# Side-chain preferences of a nanobody modelled against a CopZ zinc binding domain-containing protein

A phenylalanine on a loop marks the site addressed here, on a bacterial CopZ zinc binding domain-containing protein. The site also includes strands bearing a tyrosine and a leucine, a strand edge open to backbone hydrogen bonds, and a largely polar loop. All structures and binding outcomes below come from computational prediction, and none is measured experimentally.

Target sequence: MEKQRAETQPVFKKCPNCGFEWNDRESFLKDPDVEIVGYQVNFIRLSAGYFLFNHSCKGTFSVQAVEFKDLYHGPIFTKRATGQKECPEYCLHQDELRPCPAQCECAYVREILQTIKNRPKRRDSESFSSVHDSTKSQKIS

Starting nanobody: QLQLVESGGGLVQAGGSMRLSCAASRNISDFEVGWHRQAPGKQRELVAKIEGTSTSYADSVKGRFTISRDNTKNTVYLQMNSLKVEDTAVYYCAALDLESESFYWGQGTQVTVSS

Predicted complex (target, then binder):
């Protein structure tokens, strides 16, 4: 006989503005109400910063970039390219989303950003919340 | 949930000094707080950050700007010395609650450096 779990609580993320909870990272990344909007760099170690997300409730919140490191399997550089000619200083601009062209300690984080930004979003019929008639979303206008 | 209000901006001659304040509506001693600036026609850029007692600066302002905080007043400061015309911008305070991961912006304060 199945028992309802007593308040299994660590969810991946809770929106600090409206309280909405995502049960796991995939539901978060696929949620059309969540948009990655930036990267807040750490000047001490450029890769130790935070991705910034907007929620449809108008809140902005962060998730540490390290929470997504497993999405990347390529080379990770250990030198900082700041001040060198190949560095466009994208990390100074928290709303800059482009991948870094330099072999910089932050470059892999910006590749993860691309992976998150380009991930397909869930359709209403696949997702949370409202009781949704699946036939509605398939009509062509 | 958190209000940030910048003040202290205005007009200043090149070579002069100015101190900006970012007043928070509640305790921010456990927050990471940064100053950002946006010059006309440019992207907003991070110039200084404080977390705990650790401070860091963009190369363009090192040695001229100092970030500090007074936790008894819920206020973070940016002391700007040896100001240059290129420091002209709207300066924004930003705060990240390290526990909840909420991120907040202030409304900005204008700094204009005349030659």
């Amino acid at each position: 006989m199945e028992k309802q779990r007593a308040e299994t609580q660590p969810v991946f993320k809770k929106c600090p503005n409206c309280g909405f909870e995502w049960n796991d990272r995939e539901s978060f990344l696929k949620d059309p109400d969540v948009e990655i909007v930036g990267y807040q760099v750490n000047f001490i170690r450029l890769s130790a910063g935070y991705f910034l997300f907007n929620h449809s409730c108008k809140g902005t919140f962060s998730v540490q970039a390290v929470e997504f490191k497993d999405l990347y399997h390529g080379p990770i550089f250990t030198k900082r390219a700041t001040g060198q000619k190949e560095c466009p200083e994208y990390c100074l601009h928290q709303d800059e989303l482009r991948p870094c062209p330099a072999q910089c300690e932050c470059a892999y984080v910006r590749e993860i950003l691309q992976t998150i930004k380009n991930r397909p979003k869930r359709r209403d019929s696949e997702s949370f919340s409202s009781v949704h008639d699946s036939t509605k979303s398939q009509k062509i206008s | 949930q958190l209000q940030l209000v910048e003040s202290g901006g205005g007009l200043v001659q090149a070579g002069g000094s100015m101190r900006l304040s970012c007043a928070a509506s509640r305790n921010i001693s456990d927050f990471e707080v940064g100053w950002h600036r946006q010059a006309p026609g440019k992207q907003r850029e991070l110039v200084a950050k404080i977390e705990g007692t650790s401070t860091s600066y963009a190369d363009s302002v090192k040695g001229r700007f100092t970030i500090s905080r007074d936790n008894t007043k819920n206020t973070v400061y940016l002391q700007m010395n040896s100001l240059k015309v290129e420091d002209t911008a709207v300066y924004y305070c930003a705060a990240l609650d390290l526990e909840s991961e909420s991120f907040y912006w202030g409304q900005g304060t204008q700094v204009t450096v005349s030659s």

Numbering is sequential along each chain and follows no antibody scheme. In the starting model, the binder's third complementarity-determining region (CDR3) pairs with the backbone of target Thr60 and Ser62. CDR1 meets target Tyr50, CDR2 meets target Val41 and Phe43, and the framework lies along target Leu92 to Glu96. Each round mutates the binder's running best, initially the starting design.

## The CDR3 strand pairing and its surroundings

Round 1 changes glutamate 32 to tyrosine, alanine 58 to arginine, serine 102 to glycine and phenylalanine 103 to leucine, and predicted binding is much weaker. Beforehand, Glu32 rests on target Tyr50, Ala58 grazes target Phe43, Ser102 meets target Pro16, and Phe103 covers target Leu52, Thr60 and Phe61. The variant cannot be placed reliably. Losing the Phe103 ring may matter, but the mutations cannot be separated.

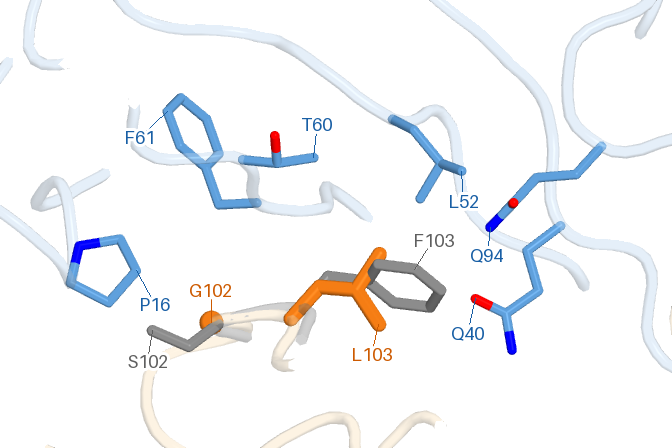
Phenylalanine 103 to leucine and serine 102 to glycine, with old side chains in gray, new ones in orange, and target residues including Pro16, Leu52 and Thr60 in blue. Dashes in these pictures mark polar contacts in a single prediction; the text follows the consensus of the predictions, so the two can differ.

Round 2, glutamate 101 to histidine in CDR3, strengthens predicted binding and becomes the running best. Glu101 forms a salt bridge with target Lys13, which His101 gives up while keeping the backbone pairing with target Ser62. The salt bridge may not repay the cost of drawing a carboxylate partly out of water.

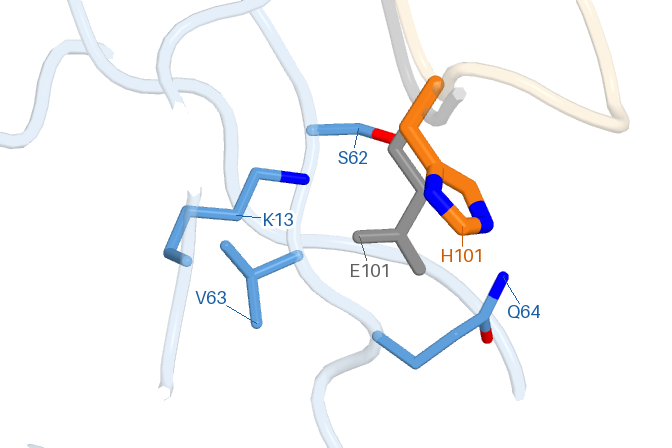
Glutamate 101 to histidine, beside target Lys13 and Ser62.

Round 3 combines serine 56 to phenylalanine, leucine 96 to asparagine, histidine 101 to tyrosine and serine 102 to isoleucine. Predicted binding weakens sharply. In the running best, these positions contact target Phe43, Tyr50, Ser62 and Pro16, respectively, whereas the variant has no dependable placement. A polar asparagine may be a poor substitute for leucine against the Tyr50 ring, although its effect is not isolated.

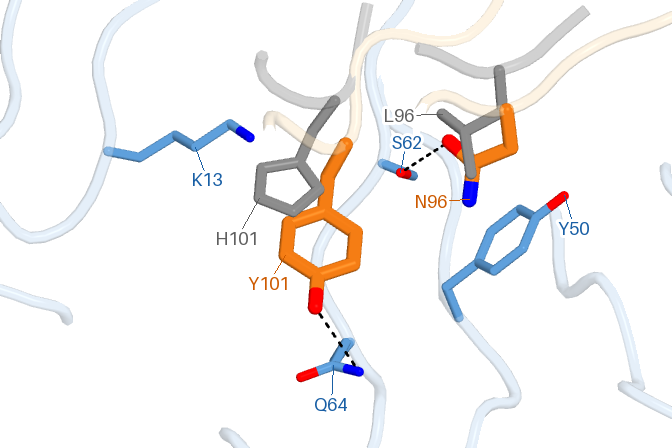
Histidine 101 to tyrosine and leucine 96 to asparagine, near target Lys13, Tyr50 and Ser62.

In round 4, glutamate 32 to lysine, serine 56 to methionine, alanine 58 to methionine and serine 102 to phenylalanine together give far weaker predicted binding. The set reverses the charge of a residue hydrogen bonded to target Tyr50 and enlarges small residues lying against target Phe43 and Pro16. Either change could be responsible, and the modelled complex is too uncertain to show new contacts.

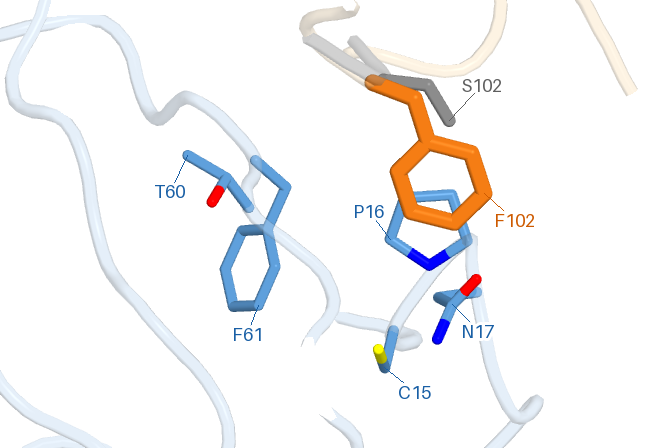
Serine 102 to phenylalanine, superimposed on the earlier design's pose, near target Pro16, Asn17 and Phe61.

## CDR1 and CDR2 at target Phe43 and Tyr50

Round 5 changes serine 54 to glycine in CDR2, and predicted binding is far weaker. Ser54 only brushes target Ile44, and Gly54 makes no consistent contact, so the contacts do not explain an effect this large. Glycine's backbone freedom may loosen the CDR2 turn.

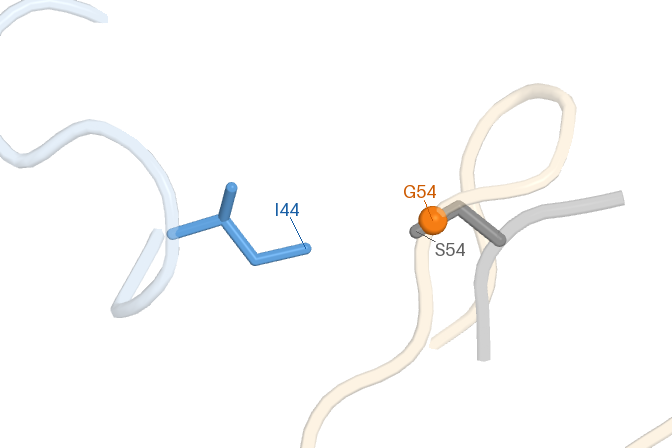
Serine 54 to glycine, next to target Ile44.

With lysine 49 to isoleucine, round 6 weakens predicted binding. Lys49 in CDR2 donates a hydrogen bond to the backbone of target Val41, whereas the shorter, nonpolar Ile49 only skims target Gln40 and Val41. Nearby, binder Leu46 shifts its packing from target Phe43 to Leu92, and binder Ser56 picks up target Ile44. Position 49 appears to need a long side chain ending in a donor.

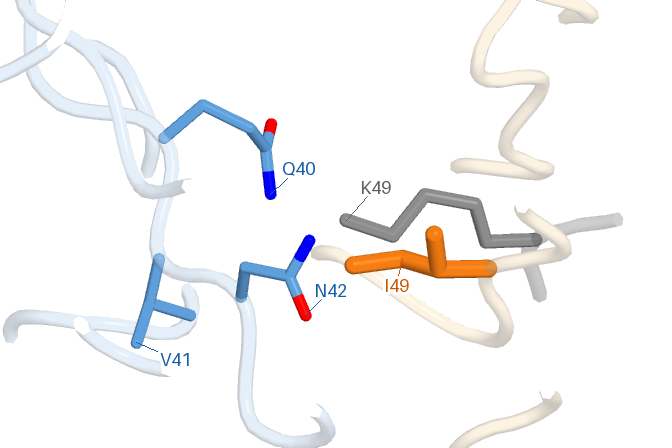
Lysine 49 to isoleucine, facing target Gln40, Val41 and Asn42.

Round 7 mutates glutamate 32 to leucine in CDR1, leaving predicted binding much weaker. Glu32 both lies against target Tyr50 and hydrogen bonds to it, and Leu32 keeps only the packing. New contacts from binder Lys49 to target Asn42 and binder Leu98 to target Tyr50 do not compensate. This side of the tyrosine seems to prefer a polar neighbour.

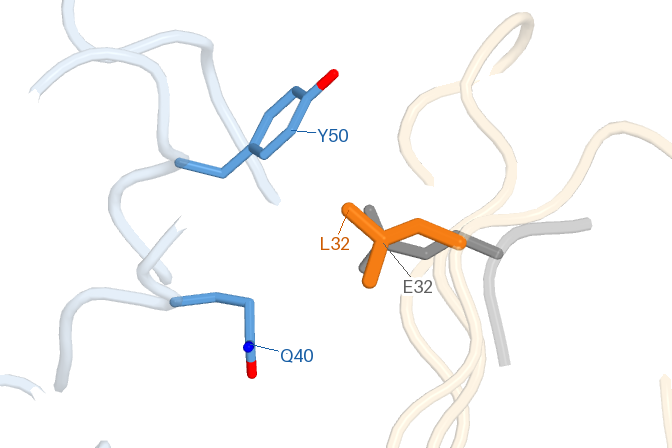
Glutamate 32 to leucine, with target Gln40 and Tyr50.

## Contacts around target Pro16 and the aromatic rings

Round 8 changes serine 100 to aspartate in CDR3. Predicted binding is stronger, and the mutation joins His101 in the running best. Ser100 makes only glancing contact with target Lys13 and Pro16, while Asp100 settles against Pro16. Binder His36 also gains packing with target Gln94, as does binder His101 with target Ser62. A negative charge may suit the vicinity of Lys13, although no salt bridge appears.

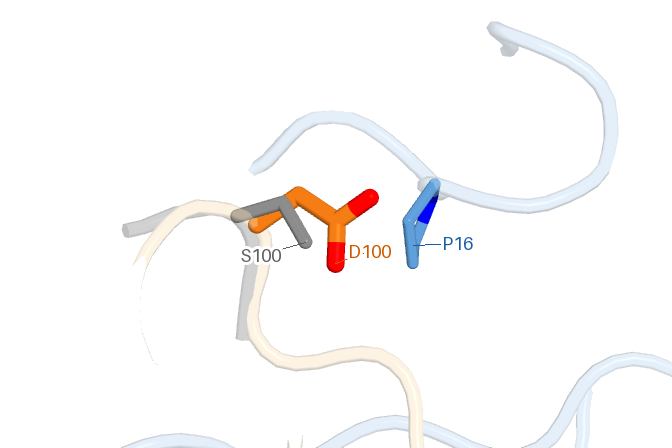
Serine 100 to aspartate, beside target Pro16.

Leucine 96 to tyrosine, in round 9, greatly weakens predicted binding. Leu96 in CDR3 sits against target Tyr50, and the variant finds no trustworthy orientation on the target. The space over the strands probably accommodates an aliphatic side chain but not a long, rigid phenol.

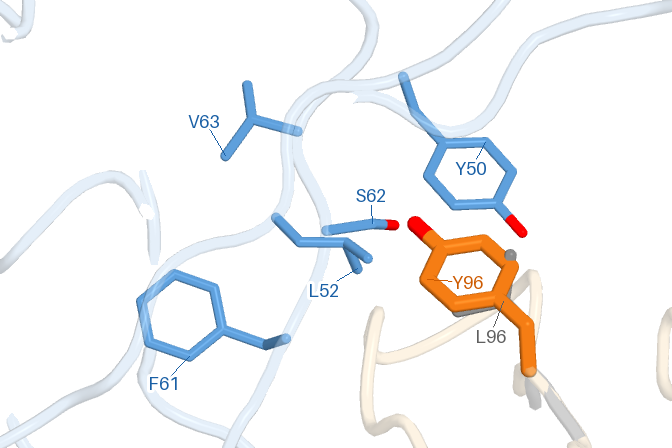
Leucine 96 to tyrosine, overlaid on the earlier design's pose, among target Tyr50, Leu52 and Ser62.

Round 10 changes tyrosine 57 to valine in CDR2, and weaker predicted binding follows. Both residues make only marginal contact with target Phe43, so the interface offers no direct explanation. The tyrosine may help support its neighbours, binder Ser56 and Ala58.

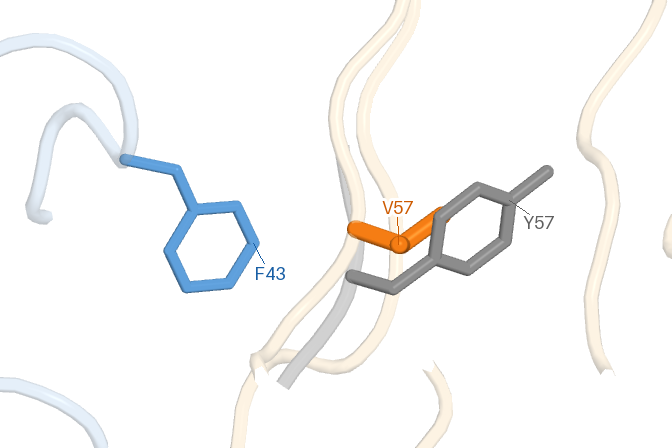
Tyrosine 57 to valine, near target Phe43.

Round 11 introduces valine 33 to methionine, histidine 101 to tyrosine, serine 102 to valine and phenylalanine 103 to tyrosine. The result is much weaker predicted binding. Val33 in CDR1 has no lasting target contact, but His101 and Phe103 pair with target Ser62 and Thr60, and Ser102 touches target Pro16. The variant's position is unresolved. Added bulk may disturb the pairing, or Met33 may disturb the nanobody itself.

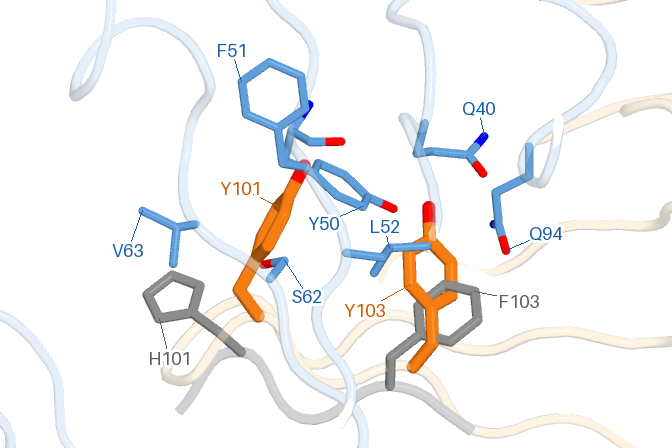
Histidine 101 to tyrosine and phenylalanine 103 to tyrosine, placed on the earlier design's pose, near target Leu52, Ser62 and Gln94.

Round 12 introduces aspartate 30 to asparagine, leucine 96 to isoleucine, histidine 101 to glycine and serine 102 to glycine. Predicted binding becomes stronger, and all four mutations pass into the running best. Where Leu96 meets only target Tyr50, Ile96 also reaches target Gln40 and Ser62. Gly101 keeps the pairing with Ser62 and adds another hydrogen bond to it from the backbone. Gly102 touches target Pro16 more lightly than serine does, and position 30 has no steady contact before or after.

Elsewhere, the backbone of binder Asp100 gains a hydrogen bond to target Lys13, while binder Glu32 loses target Tyr50 and binder Glu45 loses target Leu92. A trimmer CDR3 may seat more closely on the strands, but no single mutation can take the credit.

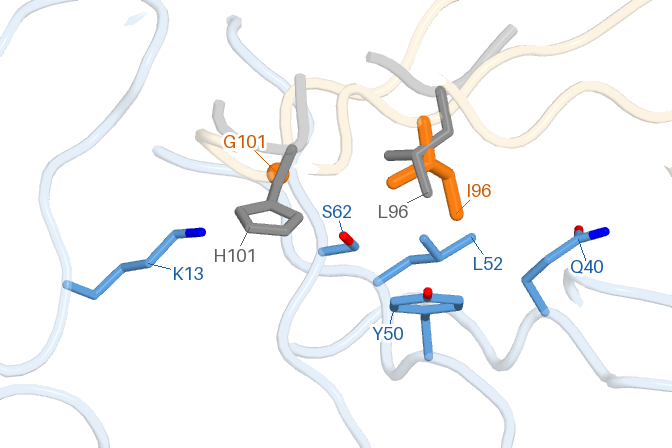
Histidine 101 to glycine and leucine 96 to isoleucine, with target Lys13, Gln40, Tyr50 and Ser62.

In round 13, serine 56 to glutamate leaves predicted binding essentially unchanged, so Ser56 stays. Serine touches target Phe43, whereas glutamate extends along target Asn42, Phe43 and Ile44 and hydrogen bonds to the backbone of the latter two. Binder Glu32 also gains a hydrogen bond to target Gln40. The cost of desolvating the new carboxylate may cancel these gains.

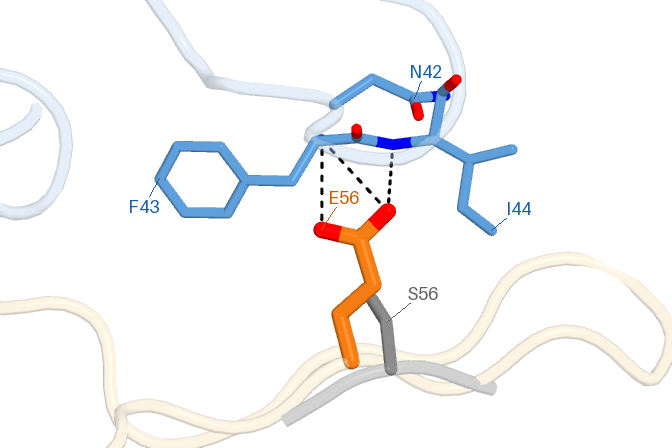
Serine 56 to glutamate, alongside target Asn42, Phe43 and Ile44.

## Side chains along the target strands

Round 14 mutates glycine 102 to methionine, with no appreciable change in predicted binding, and Gly102 is retained. Glycine grazes target Pro16, Thr60 and Phe61, while methionine lies against target Pro16 and Asn17. There seems to be room for a flexible side chain here, but little reward for filling it.

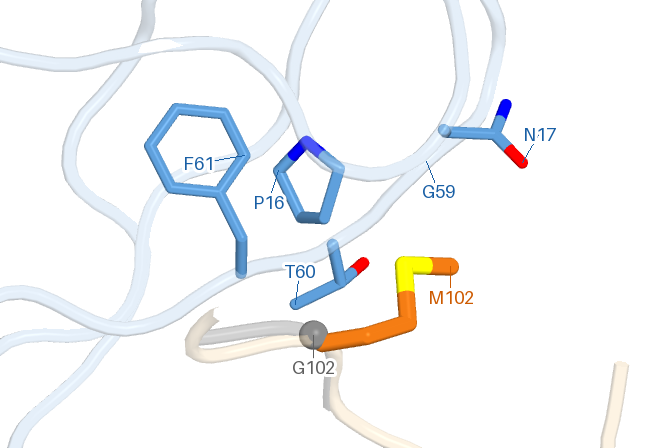
Glycine 102 to methionine, near target Pro16, Asn17 and Thr60.

After isoleucine 96 to valine in round 15, predicted binding is about the same, and the running best keeps Ile96. Valine holds on to target Tyr50 but no longer reaches target Gln40 or Ser62. Meanwhile, binder Glu32 regains its hydrogen bond to Tyr50, and binder Phe103 meets target Gln94. These adjustments may offset the smaller side chain.

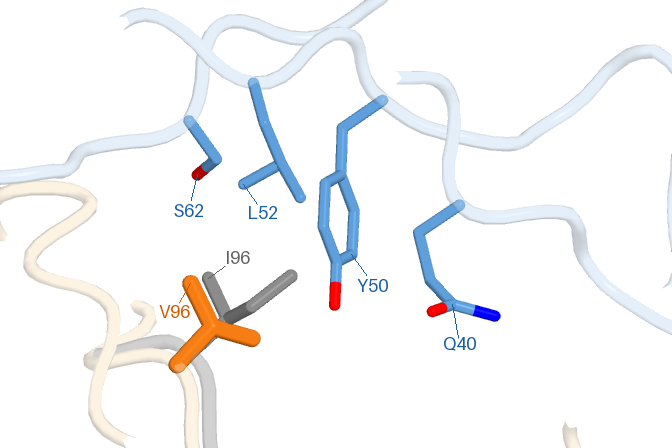
Isoleucine 96 to valine, among target Gln40, Tyr50 and Ser62.

Round 16 combines isoleucine 96 to leucine, glycine 101 to lysine, glycine 102 to valine and phenylalanine 103 to tyrosine, and predicted binding is far weaker. The original residues span target Tyr50, Leu52, Thr60 and Ser62, and no credible arrangement emerges for their replacements. Leu96 is tolerated in earlier designs, which points toward the other mutations. Val102 and Tyr103 recur from round 11, and Lys101 could repel target Lys13, but none is tested alone.

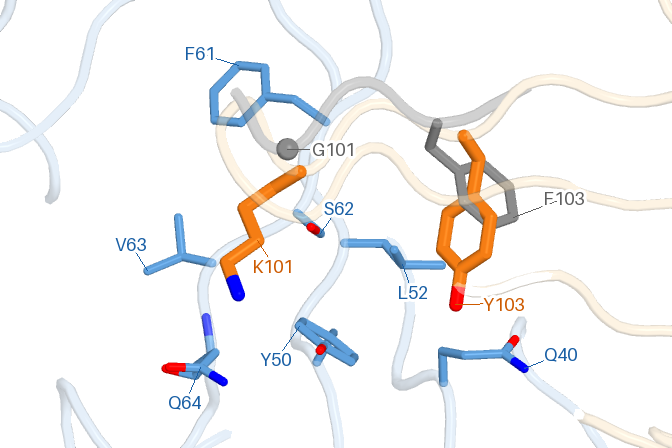
Phenylalanine 103 to tyrosine and glycine 101 to lysine, superimposed on the earlier design's pose, near target Leu52, Phe61 and Ser62.

Round 17, glycine 101 to glutamate, gives weaker predicted binding. The salt bridge to target Lys13 returns, and the backbone hydrogen bonds to target Ser62 persist. Binder Ile96 loses target Gln40, while binder Lys49 and Phe103 gain target Asn42 and Phe61, respectively. As in round 2, the design without Glu101 fares better, suggesting that this carboxylate costs more than its ion pair returns.

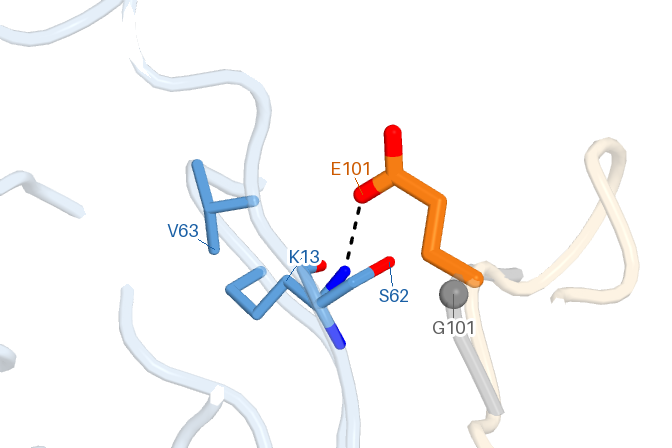
Glycine 101 to glutamate, beside target Lys13 and Ser62.

Round 18 changes lysine 49 to leucine, leucine 98 to valine, glycine 101 to histidine and phenylalanine 103 to valine. Predicted binding weakens, and the mutations are not kept. Leu49 cannot form lysine's hydrogen bond to target Val41, and Val98 largely withdraws from target Tyr50. Val103 still pairs with target Thr60 but trades target Leu52 for Phe61 and Ser62. His101 stays paired with Ser62 and hydrogen bonds to target Lys13, while binder Asp100 loses its own bond to that lysine. The loss at position 49 echoes round 6 and plausibly contributes.

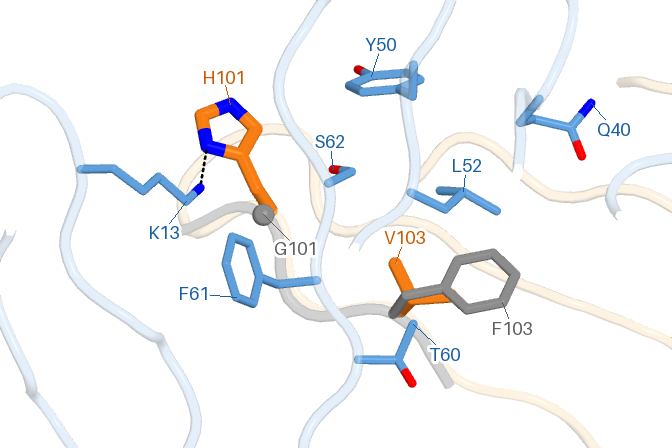
Glycine 101 to histidine and phenylalanine 103 to valine, with target Lys13, Leu52, Thr60 and Ser62.

## The interface as a whole

The best design overall comes from round 12: QLQLVESGGGLVQAGGSMRLSCAASRNISNFEVGWHRQAPGKQRELVAKIEGTSTSYADSVKGRFTISRDNTKNTVYLQMNSLKVEDTAVYYCAAIDLEDGGFYWGQGTQVTVSS

It differs from the start at Asn30, Ile96, Asp100, Gly101 and Gly102. Its predicted binding is much stronger than that of the starting nanobody, and its interface is modelled with confidence.

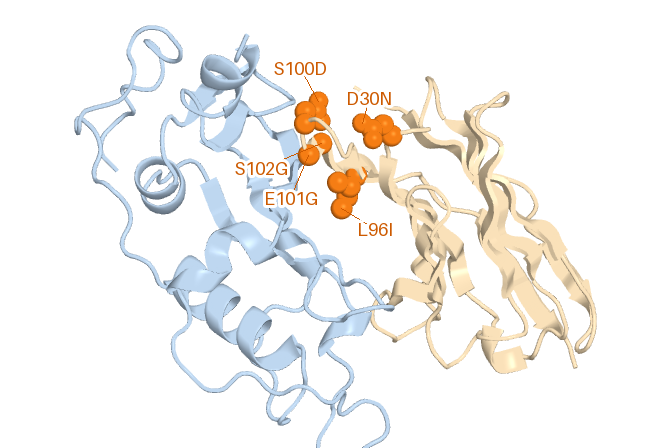
The final complex, with the target in pale blue, the binder in pale orange and side chains that differ from the start as orange spheres.

The predictions favor a CDR3 whose backbone pairs with target Ser62 and Thr60 through binder positions 101 and 103. Glycine or histidine suits position 101, and aspartate suits position 100 beside target Pro16. Position 96 favors an aliphatic residue, such as isoleucine or valine, against target Tyr50, with binder Leu98 alongside. Phenylalanine at 103 covers target Leu52, and every variant replacing it has weaker predicted binding, though always with other mutations present.

Outside CDR3, the models favor Lys49 as a donor to the backbone of target Val41, along with retention of binder Glu32, Ser54 and Tyr57, even where direct contact is sparse. Binder Leu46, Ser56 and Ala58 surround target Phe43. Framework Gln43, Arg44, Leu46 and Trp105 hold the target loop from Leu92 to Glu96, although no round tests them.

The predictions disfavor tyrosine at binder position 96, glutamate at 101, glycine at 54, valine at 57 and aliphatic replacements at 32 or 49. Extra contacts at 56 or 102, like a salt bridge at 101, do not by themselves bring stronger predicted binding.